The target is a bacterial flavodoxin-like domain-containing protein.

Target sequence: MADRILVTYASRTGSTIGVAQAIAATLTEQGMQVDVIPMPDVKELNLYKAVIAGSAIQGGVWLPEAMHFLQKHRAALNQRPFAAFLVCMTLAMGGGKYREHVSTWMQPVRSLVKTRSEGLFAGALDIKKIPSLGDRIKFRLSVIFRIWEEGDHRDWNAIRIWASALPKLLL

Starting minibinder: MDEIIEIILEILEILFLIDGKVDKEEVKELKEEYKEKFEEEAKGLNEEEKEELIFEVVREFLIELLLGAEY

Co-folded model of the target and the binder:
């Protein structure tokens, strides 16, 4: 019987959904049965041999609904193998310069659930999808000053490599 | 030129302080740091060189503001 794995996510502009789907596709190619479910829609974890959870970053932490998911399911998550990932624009700057700093943003997750692996991934910048006018202005200025370009900064090869290593760590 | 850089840095300071995503005292310190950086590095530069310096100082300050907001 194939192991059932949960990949669950929280996202505001959609870039994290694509990362979760790529992780799930990689695991499915390795013969696993994978469910991809938004965190608010997860009911129970009893079905899952392992859980992979990830969130977009807001203010240096996972989204509030993602932190709520961890707190709600803390006991069940700690009873099974767990891996975490994050998606942020900070990693779109400077070729890995900020990876160590971004890694510290996982500390609140680590304090709730033991992680066997952590994935740190750049996101995508689509200014029209940003609901806050203030943030749209900030990001437009960031493009004008050549901090980053609008578009997809996700490194699909890095995501696939991280995900392909997960069965050995989780199962 | 000095007036232009100060105005730009103040506008950026205000933009990032409005929504409370960055620390007020840290941003004030950063603003003064980058203002001083411009003043020191602008010595002896012609107008074209000063325009390039303004771009780079503003870019670096904006990077710090974005890092402080932790996107």
């Amino acid at each position: 019987m194939a192991d059932r794995i949960l990949v669950t996510y929280a996202s505001r502009t959609g870039s994290t959904i694509g990362v979760a789907q790529a992780i799930a596709a990689t695991l499915t190619e390795q013969g696993m049965q994978v469910d991809v479910i938004p965190m608010p829609d997860v009911k129970e974890l009893n079905l899952y041999k392992a859980v992979i959870a990830g969130s977009a970053i807001q203010g240096g932490v996972w989204l509030p609904e993602a932190m709520h998911f961890l707190q709600k399911h803390r006991a069940a998550l700690n009873q099974r193998p767990f891996a975490a990932f994050l998606v942020c624009m900070t990693l779109a700057m400077g070729g890995g310069k900020y990876r160590e700093h971004v890694s510290t943003w996982m500390q609140p997750v680590r304090s709730l659930v033991k992680t066997r692996s952590e994935g740190l991934f750049a996101g995508a910048l689509d200014i029209k999808k940003i609901p806050s006018l203030g943030d749209r202005i900030k990001f437009r200025l960031s493009v004008i000053f050549r901090i980053w370009e609008e578009g997809d900064h996700r490194d699909w090869n890095a995501i696939r490599i991280w995900a392909s290593a997960l069965p050995k760590l989780l199962l | 030129m000095d007036e232009i850089i100060e105005i730009i840095l103040e506008i950026l300071e205000i933009l990032f302080l409005i929504d409370g995503k960055v620390d007020k005292e840290e941003v004030k310190e950063l603003k003064e740091e980058y203002k001083e950086k411009f003043e020191e590095e602008a010595k002896g530069l012609n107008e074209e060189e000063k325009e390039e310096l303004i771009f780079e100082v503003v870019r670096e300050f904006l990077i710090e503001l974005l890092l402080g907001a932790e996107y």

Every structure and every effect on binding described here came from computation, not from an experiment.

The first step combined L15I, in the binder's first helix, with Y71H at its C-terminus, and the result was predicted to underperform the starting design. L15 had rested against the target's I137 and K138, whereas isoleucine reached only I137. Y71 had hydrogen-bonded to the target's D135, K138 and M89 backbone while leaning on F139, but histidine found no stable partner. The binder's L67 also lost touch with the target's M93. The loosened tail seemed the likelier culprit, though neither substitution was tried alone.

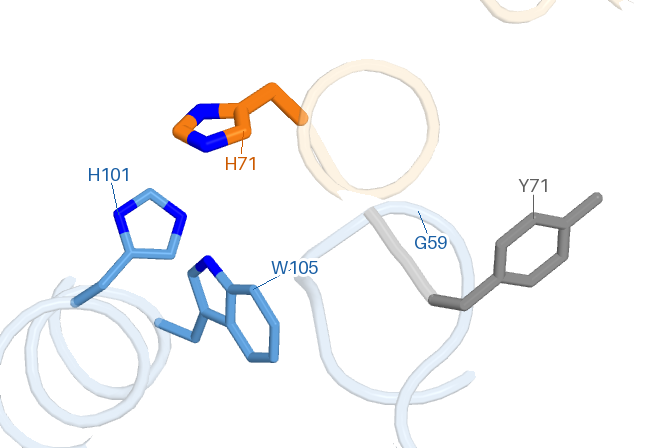
Y71H near the target's G59, H101 and W105, with the old binder laid onto the new pose, the old side chain in gray, the new one in orange and target residues in blue. Dashes in these pictures mark polar contacts in a single prediction; only those that persist from model to model count as bonds in the text.

Following K21H, in the loop after the first helix, predicted affinity decreased relative to the parent, the best design so far. Lysine had formed a salt bridge with the target's D135, while the shorter, mostly uncharged histidine settled against Q58. The binder's L67 and E70 lost contacts too. The salt bridge was apparently worth having, even with the target's positively charged K138 nearby.

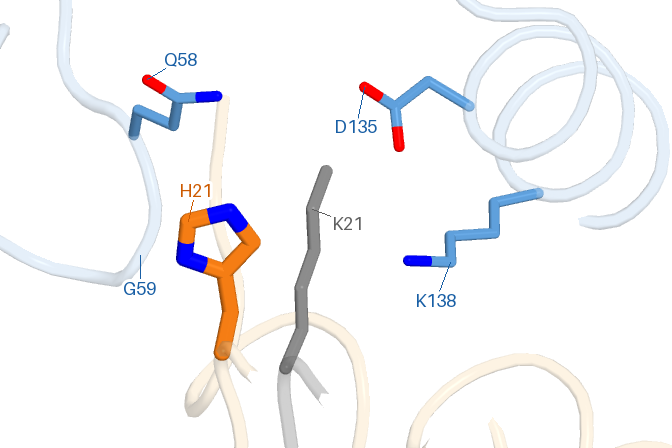
K21H with the target's Q58, G59, D135 and K138.

With F16Y in the first helix and R59T in the third, the modelled hold on the target loosened sharply. Either ring at position 16 lay against the target's K138. Arginine, however, had stretched along the target's F145 and hydrogen-bonded to its backbone, and threonine only grazed F145 and I147. The binder's F55 also left R146, and Y71 lost its hydrogen bond to K138. That pointed to lost reach at position 59, without clearing F16Y.

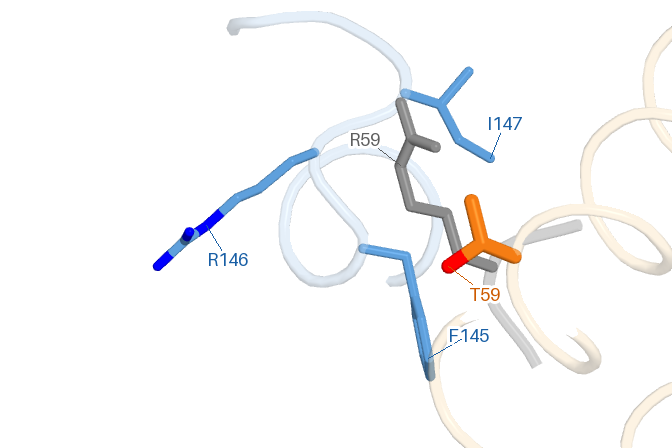
R59T with the target's F145, R146 and I147.

Once L15G and Y71F were in the sequence, expected affinity was much lower. Glycine removed the side chain that had covered the target's I137 and K138, and it also tends to destabilize helices. Phenylalanine kept the backbone bond to M89 and the ring contacts with D135 and F139, but had no hydroxyl to bond with D135 and K138. Either loss could have contributed.

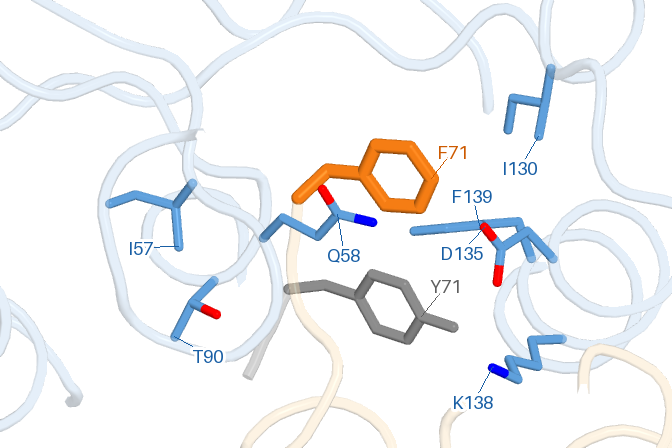
Y71F among target residues including T90, D135, K138 and F139.

The next step was E70G, in the binder's tail, and it helped predicted binding. Glutamate had lain against the target's G59, G60 and W105. Glycine gave up that packing but kept the backbone hydrogen bonds to G59 and G60, and the neighboring Y71 gained one with the target's T90. A more flexible tail plausibly let the two backbones fit together better. This design became the parent.

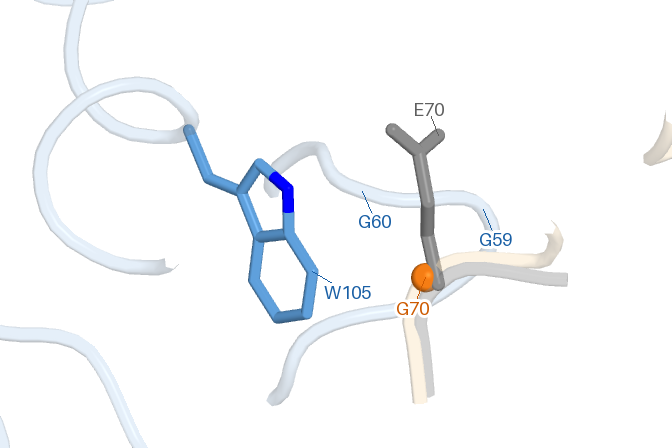
E70G with the target's G59, G60 and W105.

With L67P, near the end of the third helix, computed binding went down steeply. Leucine had nestled against the target's Y98, while proline touched G59 instead. Proline lacks the amide hydrogen that a helix relies on, so it may also have distorted the turn leading into the tail. A new hydrogen bond from the binder's R59 to the target's R146 backbone did not compensate.

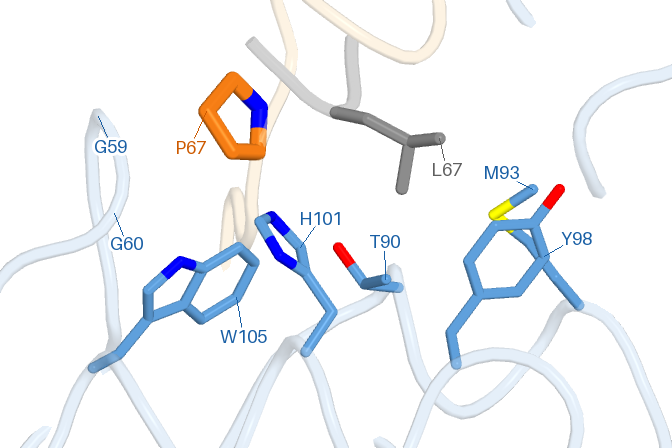
L67P with target residues including G59, M93, Y98 and H101.

Carrying K21H and G70Y, the binder was predicted to fall far short of the parent. Histidine again gave up the salt bridge to the target's D135, this time finding no lasting contact. Tyrosine kept the backbone bonds to G59 and G60 and added packing there, but Y71 lost its backbone pairing with M89 and T90, keeping a different hydrogen bond to T90. The binder's L66 also slipped off I147. Since K21H alone had cost less in the earlier parent, bulk at position 70 probably added to the damage.

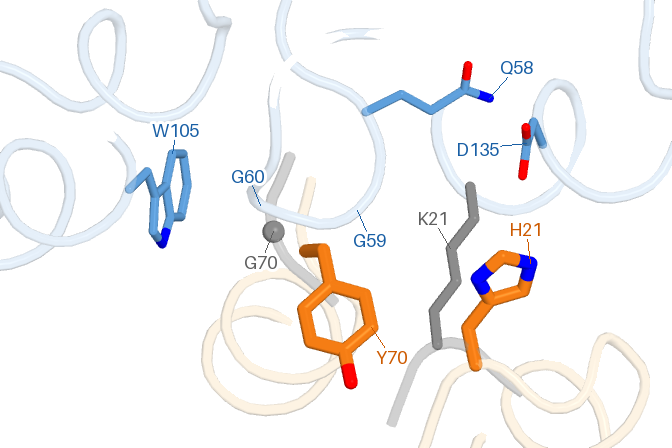
G70Y and K21H with the target's Q58, G59, G60, W105 and D135.

Predicted affinity decreased greatly following L15Y and Y71F. Tyrosine at position 15 touched the target's I137 but missed K138. Phenylalanine at position 71 preserved the backbone bonds and stayed against K138 and F139, yet lost the hydrogen bonds to D135 and K138. Both steps containing Y71F had fared badly, which suggested that the hydroxyl mattered, but both had also replaced L15.

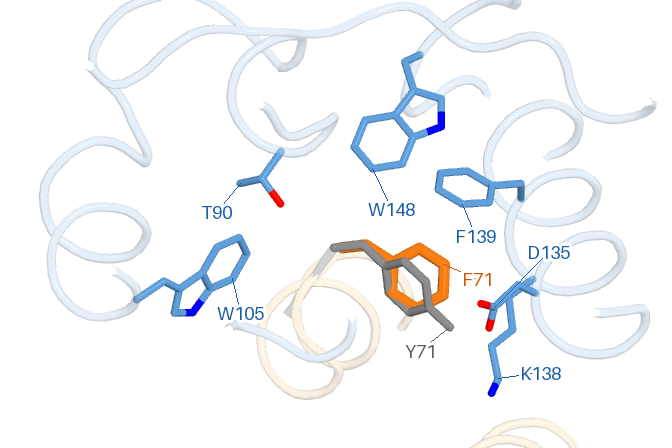
Y71F with target residues including D135, K138, F139 and W148.

With L66F and L67V, neighbors in the third helix, the modelled grip tightened. L66 had touched the target's I147 and W148. The larger phenylalanine left I147, kept W148 and reached K138, F139 and S142. Valine retained the contact with Y98 and added H101, while the binder's I63 also came up against Y98. The ring probably filled a partly aromatic pocket more completely, although the credit belonged to the pair. Both substitutions were carried into the new parent.

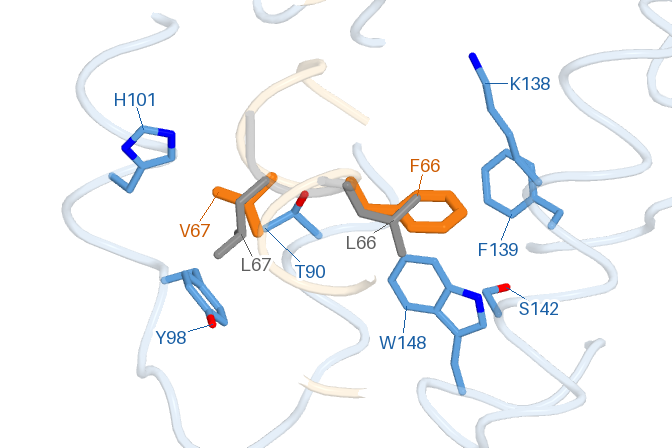
L66F and L67V with target residues including Y98, H101, K138, F139, S142 and W148.

Once L12I was in the first helix, expected affinity was essentially unchanged. Leucine and isoleucine each only brushed the target's L141, so moving the side chain's branch point had little to act on. The parent was kept.

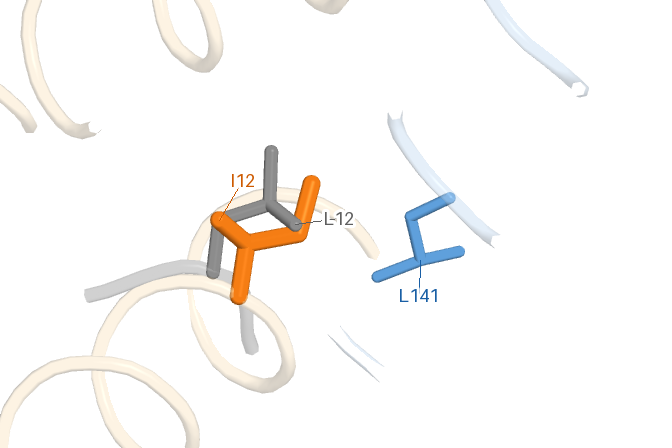
L12I beside the target's L141.

The following step paired Y34F, in the second helix, with L45K, in the loop after it, and it neither helped nor hurt predicted binding appreciably. Neither position engaged the target before or after. Elsewhere, the binder's E64 gained a hydrogen bond to Y98 and V67 met M93, but these brought no clear benefit, and the pair was dropped.

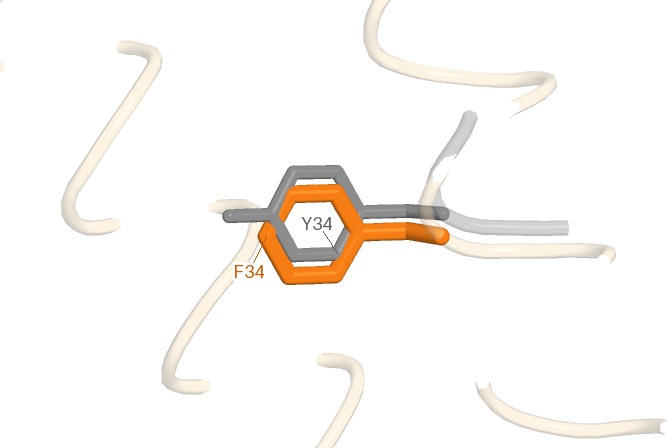
Y34F, with no target residue close enough to be drawn.

With K28R in the second helix and V58T in the third, computed binding stayed put. Position 28 remained clear of the target with either basic side chain. Threonine, close to valine in shape, preserved the contact with the target's F145. Neither substitution was retained.

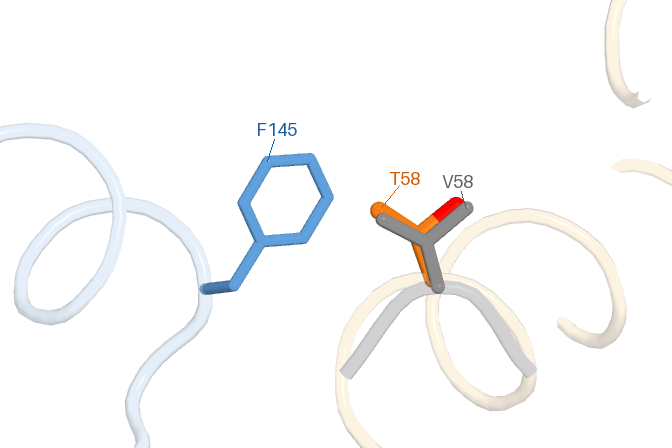
V58T against the target's F145.

With A69G at the end of the third helix and Y71K in the tail, the binder was predicted to underperform the parent. Alanine and glycine both just skimmed the target's G59 and G60. Lysine at position 71 made backbone bonds to M89 and T90, touched F139 and formed a salt bridge with D135. However, tyrosine's contacts with K138 disappeared, as did the binder's existing salt bridge from K21 to D135. The new lysine may simply have displaced the old one while sacrificing a useful ring, though glycine could also have frayed the helix.

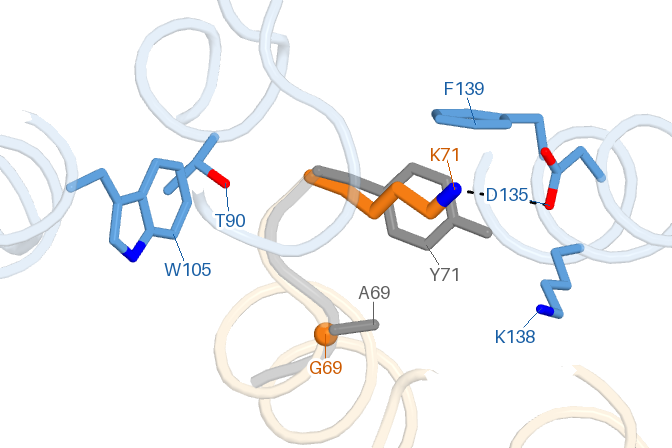
Y71K and A69G with target residues including T90, D135, K138 and F139.

Following I8L, in the first helix, predicted affinity was maintained. Neither side chain made lasting contact with the target, and their similar size and hydrophobicity presumably left the fold undisturbed. The parent stayed.

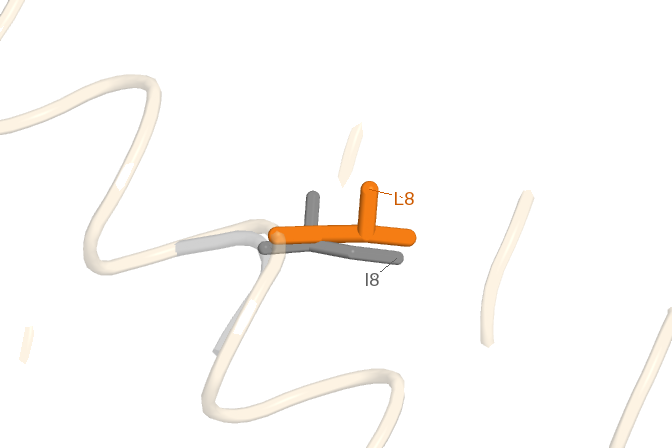
I8L, with no target residue near enough to show.

With V58T by itself, the modelled hold was about the same. Threonine again sat against the target's F145 as valine had, suggesting that this spot tolerated a hydroxyl without rewarding it. It was not carried forward.

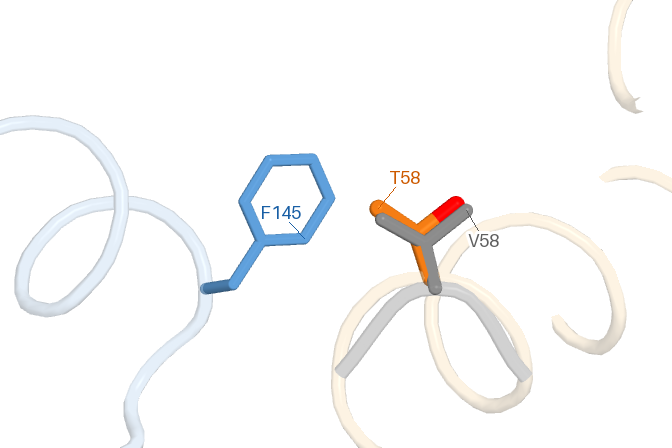
V58T alone, next to the target's F145.

The best design overall carried L66F, L67V and E70G. It was predicted to bind far better than the starting design, with a confidently modelled interface.

Final sequence: MDEIIEIILEILEILFLIDGKVDKEEVKELKEEYKEKFEEEAKGLNEEEKEELIFEVVREFLIELFVGAGY

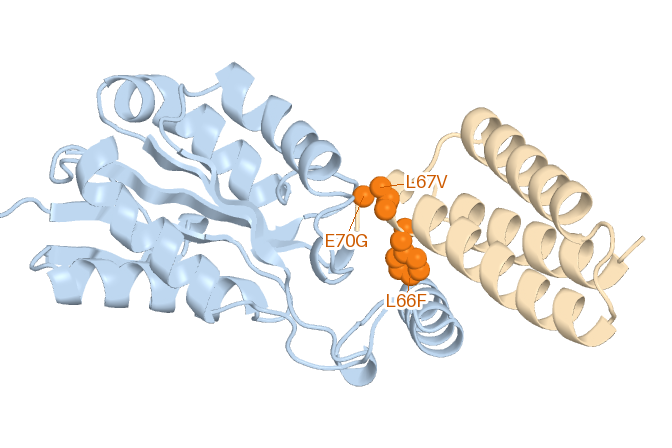
The whole final complex, with the target in pale blue, the binder in pale orange and the side chains that differ from the start as orange spheres.

The predictions favor a binder whose third helix lays a largely hydrophobic face along this target. The binder's F55, V58, R59 and L62 gather around the target's F145, where a long side chain at position 59 appears useful and position 58 accepts valine or threonine. Further along, I63 meets the target's M93, Y98 and I147. The best combination tried at the helix's end is an aromatic ring at 66, beside the target's F139 and W148, with a compact valine at 67, against Y98 and H101.

In the tail, the models favor glycine at 70, pairing with the target's G59 and G60 backbone, and tyrosine at 71, offering a ring to F139 and a hydroxyl to D135 and K138. That charged target pair is also met by salt bridges, from the binder's K21 to D135 and from D19 to K138, while L15 and F16 cover the patch formed by I137 and K138.

The clearest things to avoid are proline at 67 and loss of the lysine at 21. Bulk at 70, a short side chain at 59 and replacements for L15 or Y71 also look unfavorable, though these were seen only alongside other substitutions. The changes tried at the edge of the interface or away from it, at positions 8, 12, 28, 34 and 45, offer no clear predicted gain.